# Mutating a minibinder against an actinomycete copper ion binding protein

The target was a copper ion binding protein from Actinomycetes, possibly a single domain of it.

Target sequence: MRGVRNRLPGRIVEPPSAASSTAPPSGTSQSLTITIKDFGYQGPVSVSPGAKITVKNEDTQAHTVTSDDGKAFDAAVDGAGGTVQFTAPTTPGSYPYHCAYHSNMHGTLVVK

Starting binder, 76 residues: GSIPEKVARGAKLALAKVGFTGVTILEAEEIKKTLNHVAYAVIFEDKDGQKRNFLFIQDKNDPDKVFAASNPEPIS

Predicted complex (target, then binder):
């Protein structure tokens, strides 16, 4: 079957297996920056409603911060040090998210 | 086949970000949609005639806002 292999990359690249991290917030919760590195998200676990969140991507590939519900947020960021901002939801709650490009990259944004 | 002009233009813009100009877009297939973006798998021919693939993401509301989601890799 040659139609899919040579015509397309065919699949989203599988990230490294260490993509899921539940690291606690750093010593300052005032950082509203999600850092993407090694196919993983690092940054604030909780934010205020409507907070402006900066995504900084240290990988060479572009990534996204895409809510699992498919509607709360969806921000794409260039690789090689690219940044993007998005606005946190205004409704308090827990918002799991992923990279739309790399399905094993996961994080959770808590709005409270 | 026929590649929509916005997608072909977007692919070229994403490729320019990673150093590929003078390319011919041969194929583009939508592989995913999200709230704000569409991801495409692309086969293109570089300026030296080498066929390559790459992935890019295009904003639904601004087709010129694009992101190179993989490095272009040779295929044949």
């Amino acid at each position: 079957m040659r139609g899919v292999r040579n015509r397309l990359p065919g699949r989203i690249v599988e990230p490294p297996s260490a993509a899921s991290s539940t690291a606690p917030p750093s010593g300052t919760s005032q950082s509203l920056t999600i850092t993407i590195k090694d196919f993983g998200y690092q940054g604030p676990v909780s934010v205020s409603p409507g907070a402006k969140i900066t995504v900084k991507n240290e990988d060479t590939q572009a990534h996204t911060v895409t809510s699992d519900d498919g509607k709360a947020f969806d921000a794409a960021v260039d690789g090689a040090g690219g940044t993007v901002q998005f606005t946190a939801p205004t409704t308090p709650g827990s918002y799991p998210y992923h990279c739309a490009y790399h399905s094993n990259m996961h994080g959770t944004l808590v709005v409270k | 086949g026929s590649i929509p002009e916005k997608v072909a233009r977007g692919a070229k813009l994403a490729l320019a970000k990673v150093g590929f100009t003078g390319v011919t877009i041969l194929e583009a297939e939508e592989i995913k949609k999200t709230l704000n973006h569409v991801a495409y798998a692309v086969i293109f021919e570089d300026k030296d005639g080498q066929k390559r693939n790459f992935l890019f993401i295009q904003d639904k509301n601004d087709p010129d806002k694009v992101f190179a989601a993989s490095n272009p890799e040779p295929i044949s």

The site comprised a target strand from Phe73 to Val77, flanked by Lys71 and Asp78, together with the stretches from Gln61 to Thr66 and His98 to His102. Each candidate was made by mutating the working design, the best binder up to that point. All structures were computed, and the binding outcomes are estimates that no experiment has checked.

1. The mutations p.Leu35Tyr and p.Asn36His gave a poorer predicted binder. In the starting binder's loop, Leu35 lay against target Lys71, Phe73 and Asp74, and both it and Asn36 hydrogen bonded to Asp74. The candidate could not be placed reliably on the target. Aromatic rings may have fitted this loop badly, though neither was tested alone.

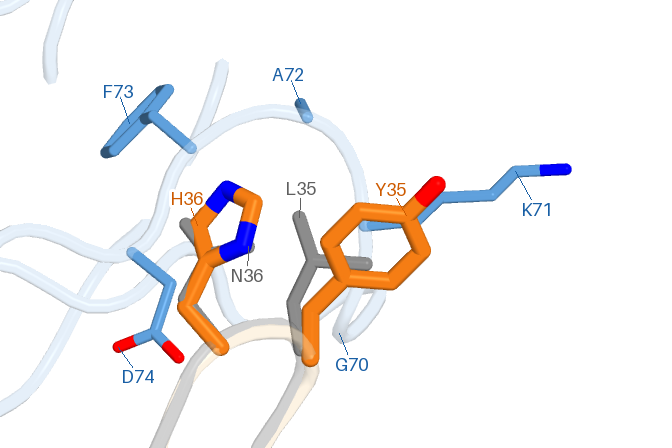
Binder p.Leu35Tyr and p.Asn36His near target Lys71, Phe73 and Asp74, with old side chains gray, new ones orange and target residues blue. These views use one predicted model apiece and draw its polar contacts as dashes; a bond that most other predictions lack is treated as absent in the text.

2. Combining p.Lys17Arg with p.Glu29Asp produced a poorer predicted binder. Lys17, on the binder's first helix, had formed a salt bridge with target Asp78, while Glu29 on its first strand had no lasting contact. Both mutations conserved charge, yet the binding geometry became uncertain, and the old contacts did not explain why.

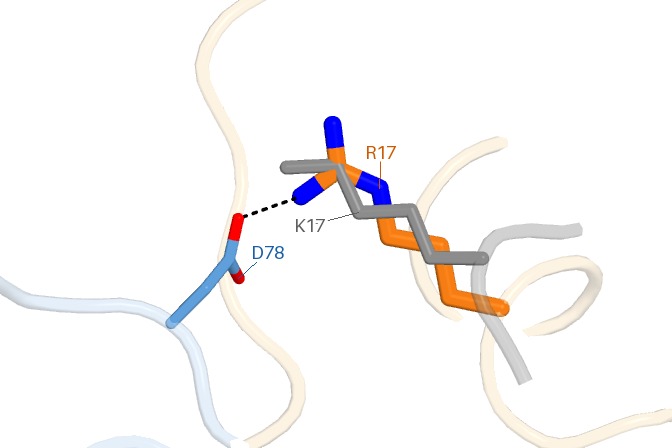
Binder p.Lys17Arg beside target Asp78.

3. With p.Lys17Glu and p.Thr34Val, the candidate was a much poorer predicted binder. The binder's loop residue Thr34 had rested on target Thr66 and hydrogen bonded to target Asp74. No dependable complex emerged. Valine lacks the hydroxyl for that bond, and glutamate would be expected to repel target Asp78, so either could have contributed.

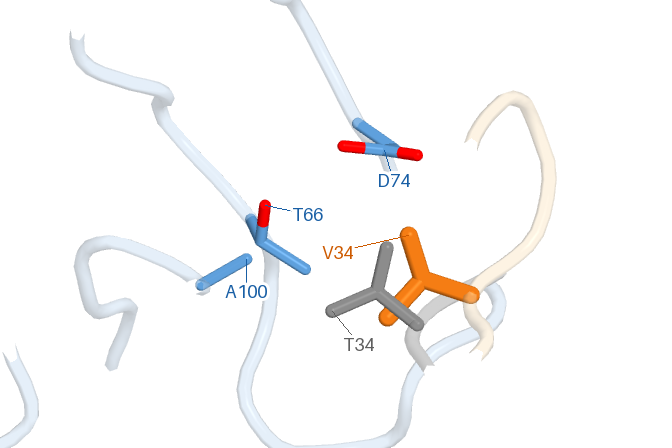
Binder p.Thr34Val with target Thr66, Asp74 and Ala100.

4. The pair p.Ile31Pro and p.Leu35Asn made a poorer predicted binder. Ile31 had no regular partner on the target, but proline might have distorted the binder's first strand. Asparagine also put a polar amide where leucine had covered target Phe73. With the candidate's placement unresolved, both explanations remained inferences.

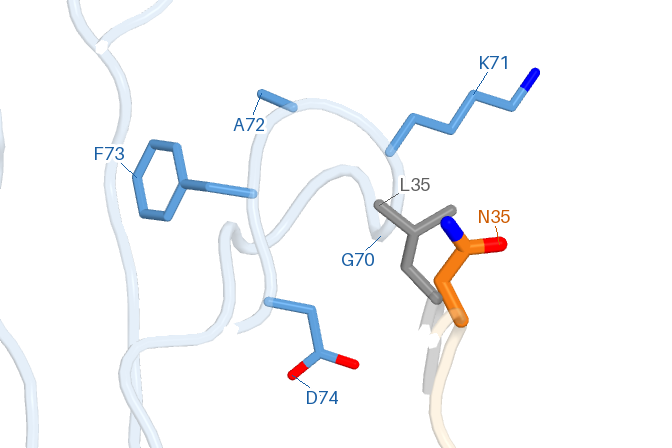
Binder p.Leu35Asn alongside target Gly70 through Asp74.

5. Introducing p.Lys32Ile and p.Leu35Arg yielded a poorer predicted binder. Lys32, on the binder's first strand, had leaned on target Ala100 and hydrogen bonded to its backbone. An isoleucine side chain cannot donate that bond, and arginine may have brought unwelcome positive charge near target Lys71. The model was too uncertain to show new contacts.

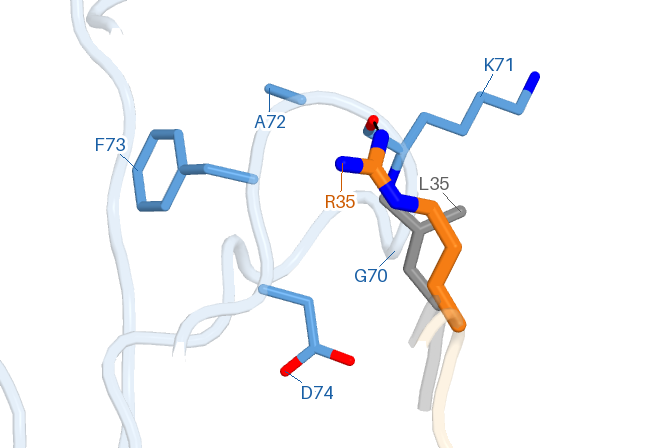
Binder p.Leu35Arg near target Lys71, Phe73 and Asp74.

6. The candidate carrying p.His37Tyr and p.Phe67Val was a far poorer predicted binder. His37, on the binder's second strand, had hydrogen bonded to target Asp74 and lain along Asp74 to Ala76. Phe67, on its fourth strand, had covered target Ala76 to Asp78. No trustworthy arrangement remained, plausibly because histidine's bonding geometry and phenylalanine's broad surface were lost together.

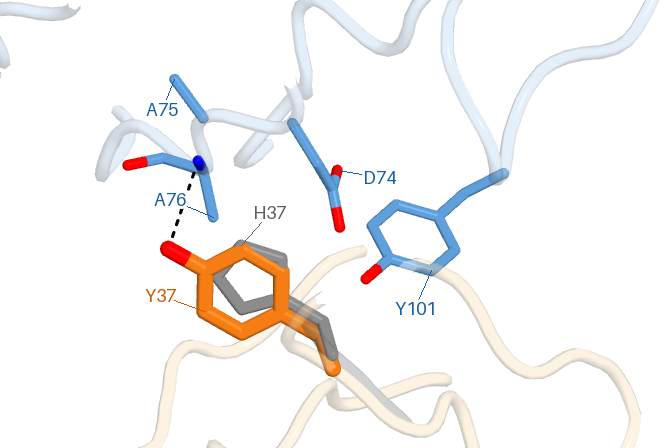
Binder p.His37Tyr with target Asp74, Ala75, Ala76 and Tyr101.

7. Together, p.Glu29Asn and p.Lys32Arg gave a comparable predicted binder. Binder position 29 still had no lasting contact, and Arg32 reproduced lysine's packing and backbone hydrogen bond at target Ala100. One long, positive donor apparently stood in for another. The starting sequence remained the working design.

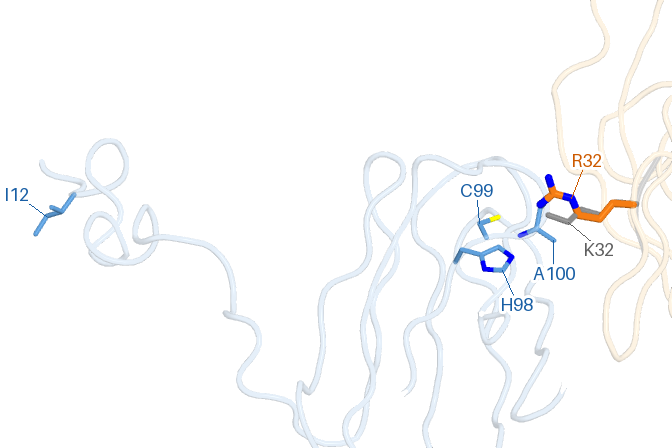
Binder p.Lys32Arg near target His98, Cys99 and Ala100.

8. The mutations p.Leu35Phe and p.Ala68Leu resulted in a poorer predicted binder. Ala68, on the binder's fourth strand, had paired backbone to backbone with target Ala62, an interaction that needs no large side chain. The candidate found no well-defined position. Added bulk there, or a rigid ring beside target Phe73, may have disturbed the fit.

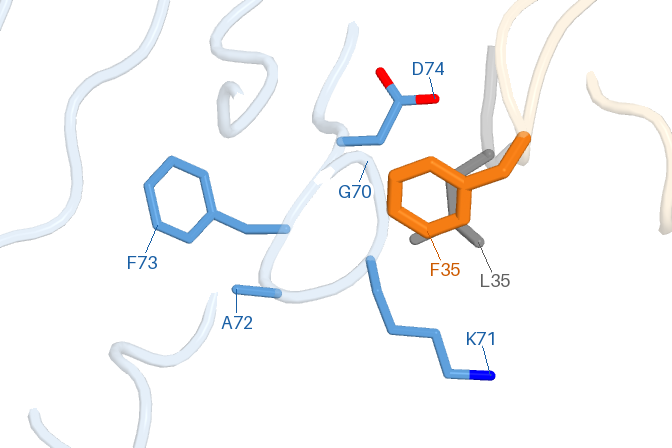
Binder p.Leu35Phe beside target Lys71, Phe73 and Asp74.

9. Combining p.Ala39Val with p.Asn71Pro produced a better predicted binder. Ala39, on the binder's second strand, had made no persistent contact, whereas valine just reached target Ala100 and Tyr101. In a binder loop, Asn71 had grazed target Thr60, and Pro71 grazed target Gln61 instead. Extra nonpolar surface or a stiffer loop could have helped, although such light contacts explained little. Both mutations entered the working design.

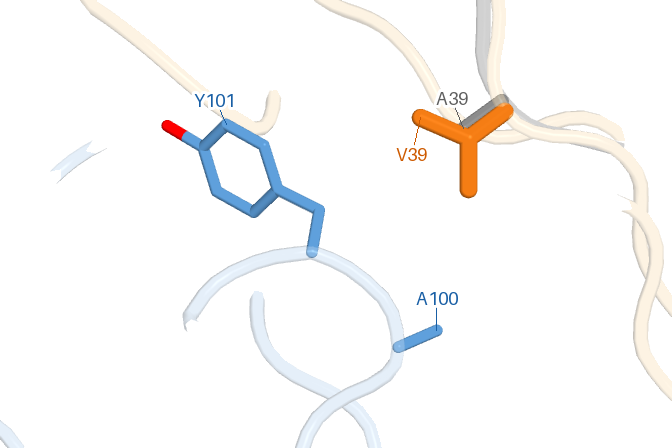
Binder p.Ala39Val with target Ala100 and Tyr101.

10. With p.Asn36Asp and p.Phe67Leu, the candidate was a much poorer predicted binder. The binder's Asn36 had hydrogen bonded to the backbone of target Asp74; aspartate lacks the amide donor and would set one acid beside another. Leucine probably covered target Ala76 to Asp78 less fully than phenylalanine. No reliable complex was available to check either idea.

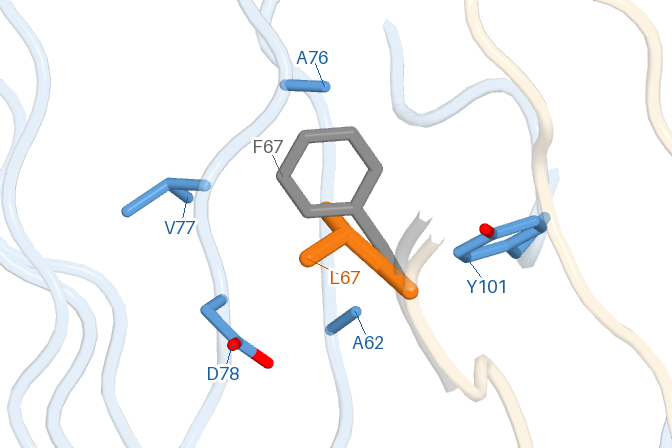
Binder p.Phe67Leu near target Ala62, Ala76, Val77 and Asp78.

11. The pair p.Val38Thr and p.Leu55Pro made a much better predicted binder. Position 38, on the binder's second strand, had no stable contact before or after. On its third strand, Pro55 sat against target Tyr101 as leucine had, while the backbone of binder Ala69 gained a hydrogen bond to target His102. Proline often disrupts strands, but here its compact ring may have let the target loop settle closer. Neither mutation was isolated, and both were carried into the working design.

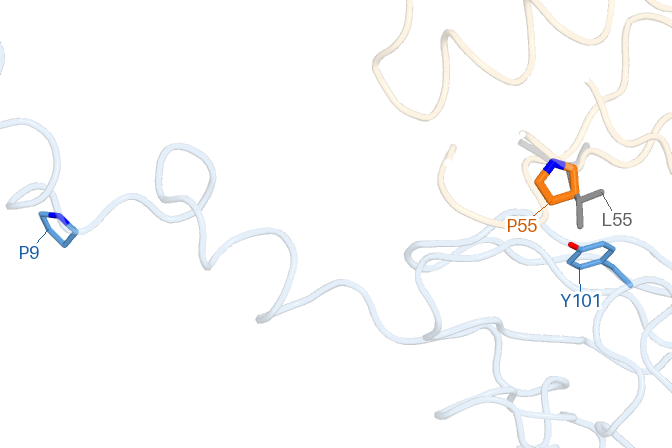
Binder p.Leu55Pro with target Pro9 and Tyr101.

12. Introducing p.Lys32Ser and p.His37Tyr yielded a far poorer predicted binder. In the working design, Lys32 now hydrogen bonded to target His98; serine lost that bond and only brushed target Ala100. Tyr37 still lay along the target strand but traded the bond to Asp74 for one to the backbone of Ala76. Binder Leu35, Phe67 and Ala69 also lost packing against target Phe73, Val77 and Tyr101, respectively, suggesting a general loosening.

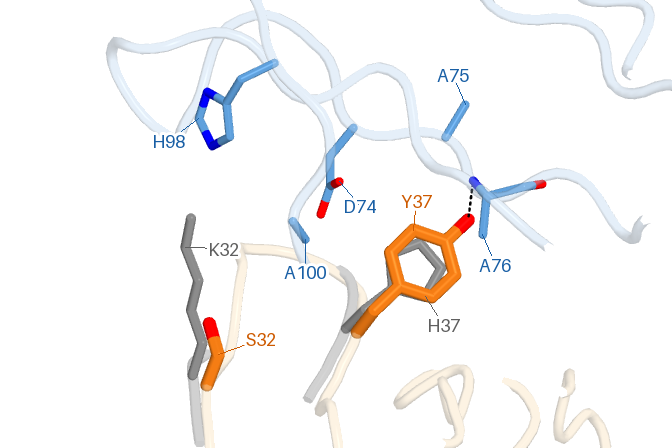
Binder p.His37Tyr and p.Lys32Ser with target Asp74, Ala76, His98 and Ala100.

13. The candidate carrying p.Lys32Tyr and p.Ala68Leu was a much poorer predicted binder. Tyr32 bonded to the backbone of target Ala100 and Tyr101 instead of to His98, and Leu68 kept the backbone pairing with target Ala62. The binder shifted, bringing Pro71 against target Gln61 and taking Val39 off target Tyr101. The new contacts apparently did not make up for those lost.

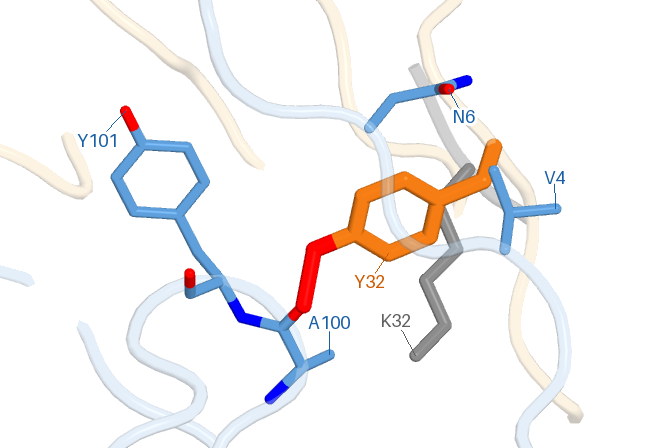
Binder p.Lys32Tyr near target Ala100 and Tyr101, with the old binder overlaid on the new pose.

14. Together, p.Phe67Trp and p.Ala68Lys gave a far poorer predicted binder. Trp67 touched target Ala62, Ala76, Val77 and Asp78, as Phe67 did in the working design, and Lys68 preserved the backbone bond to target Ala62. However, binder Lys17 lost its salt bridge to target Asp78. The larger ring may have crowded that pair, though the added lysine could also have mattered.

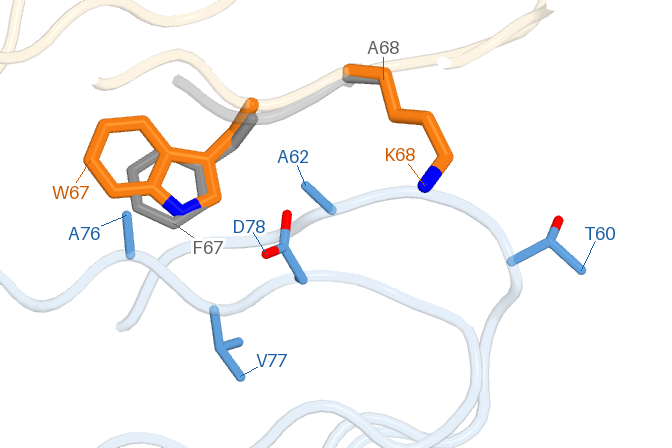
Binder p.Phe67Trp and p.Ala68Lys with target Ala62, Ala76, Val77 and Asp78.

15. The mutations p.Thr34Lys and p.Pro55Phe resulted in a much poorer predicted binder. Lys34 stayed on target Thr66 but gave up threonine's bond to target Asp74, reaching target His98 and Ala100 instead. Binder Lys32, perhaps displaced, switched its bond from target His98 to the Ala100 backbone. Phe55 still met target Tyr101, and binder His37 gained a backbone bond to target Asp74, seemingly without offsetting the rearrangement.

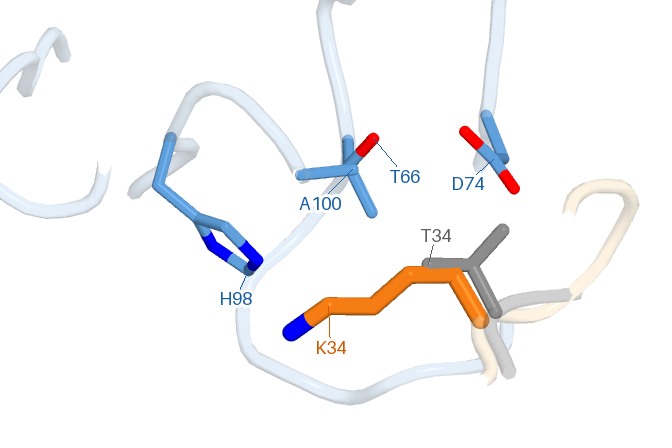
Binder p.Thr34Lys among target Thr66, Asp74, His98 and Ala100.

16. Combining p.Lys32Glu with p.Ala68Ile produced a poorer predicted binder. Glu32 lost the hydrogen bond to target His98 and only skimmed target Ala100. Ile68 retained its backbone bond to target Ala62, but the binder moved on the target. This was consistent with a preference for a long donor at binder position 32, a small residue at 68, or both.

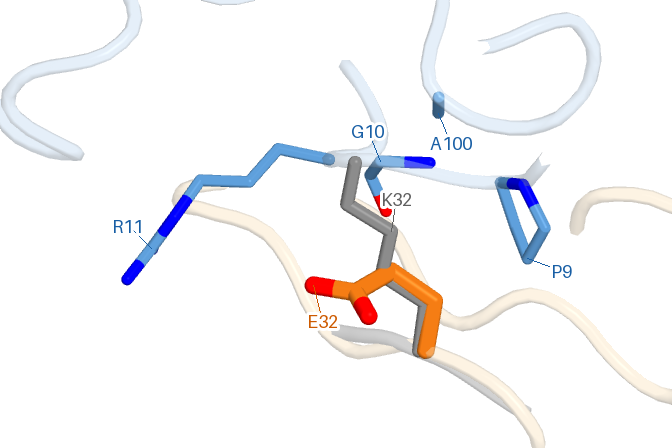
Binder p.Lys32Glu near target Arg11 and Ala100, with the old binder superimposed on the new pose.

17. With p.Lys17Thr and p.Pro55Phe, the candidate was a poorer predicted binder. Short, neutral Thr17 lost the salt bridge to target Asp78 and found no regular replacement. Phe55 rested on target Tyr101, as proline had. The missing charge pair was the simplest explanation, although removing proline may have carried its own cost.

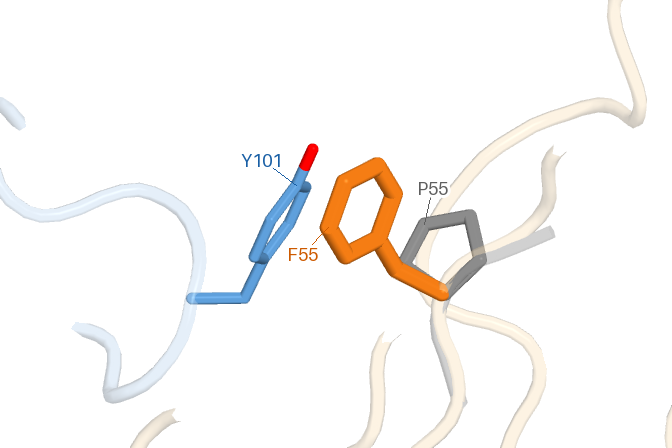
Binder p.Pro55Phe beside target Tyr101.

18. The pair p.Thr34Ile and p.Leu35Ser made a far poorer predicted binder. Isoleucine removed the hydroxyl suited to target Asp74, and serine removed most of the surface that had met target Lys71 and Phe73. No credible docking arrangement emerged, suggesting that the loop's polar and nonpolar residues could not simply exchange places.

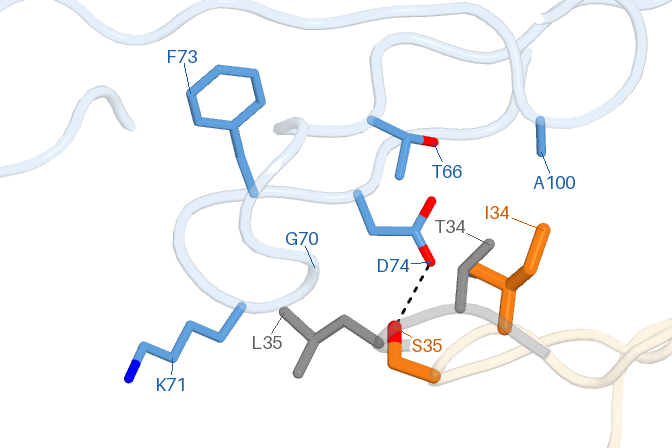
Binder p.Leu35Ser and p.Thr34Ile with target Thr66, Lys71, Phe73 and Asp74.

19. Introducing p.Ala68Pro and p.Pro71Asp yielded a much poorer predicted binder. Proline lacks a backbone amide hydrogen and may have broken the pairing of binder position 68 with target Ala62. Aspartate added charge and flexibility where Pro71 had lightly touched target Gln61. The complex was too poorly defined to distinguish these effects.

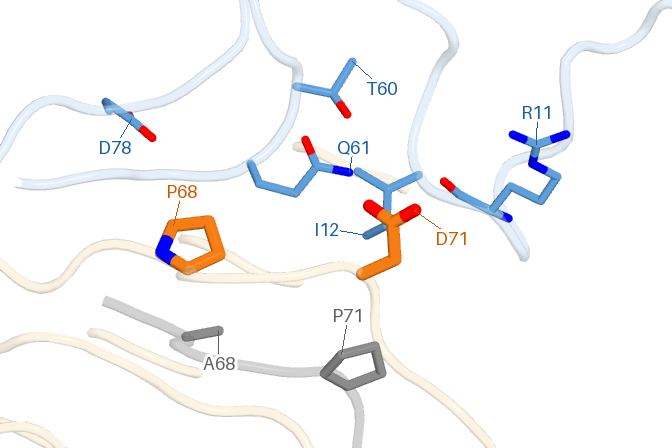
Binder p.Ala68Pro and p.Pro71Asp with target Arg11, Thr60, Gln61 and Asp78.

The best design overall was candidate 11, a much better predicted binder than the start, with a confidently modelled interface. It carried p.Val38Thr, p.Ala39Val, p.Leu55Pro and p.Asn71Pro.

Final sequence: GSIPEKVARGAKLALAKVGFTGVTILEAEEIKKTLNHTVYAVIFEDKDGQKRNFPFIQDKNDPDKVFAASPPEPIS

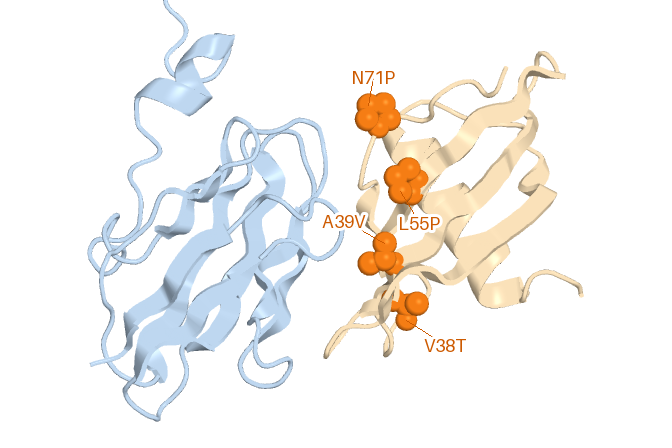
The final complex, with the target pale blue, the binder pale orange and side chains that differ from the start as orange spheres.

The predictions favored a binder that surrounded target Asp74 with hydrogen bonds, using a small hydroxyl at Thr34, the backbone of Leu35, a neutral amide at Asn36 and an imidazole at His37. They also favored leucine at binder position 35 against target Lys71 and Phe73, phenylalanine at 67 across target Ala62 and Ala76 to Asp78, and lysine at 17 opposite target Asp78. Binder position 32 suited a long, positive donor near target His98 and Ala100.

The predicted gains left those residues intact. They came with compact nonpolar side chains, binder Val39 and Pro55, against target Tyr101, and a backbone bond from binder Ala69 to target His102. Binder Thr38 and Pro71 arrived alongside these changes and may have shared the credit.

The predictions disfavored acids facing target Asp74 or Asp78, replacements within binder positions 34 to 37, a smaller or larger residue at 67, and bulk or proline at 68, where alanine sufficed for backbone pairing with target Ala62. Because every candidate carried paired mutations, these preferences for individual positions remained inferences.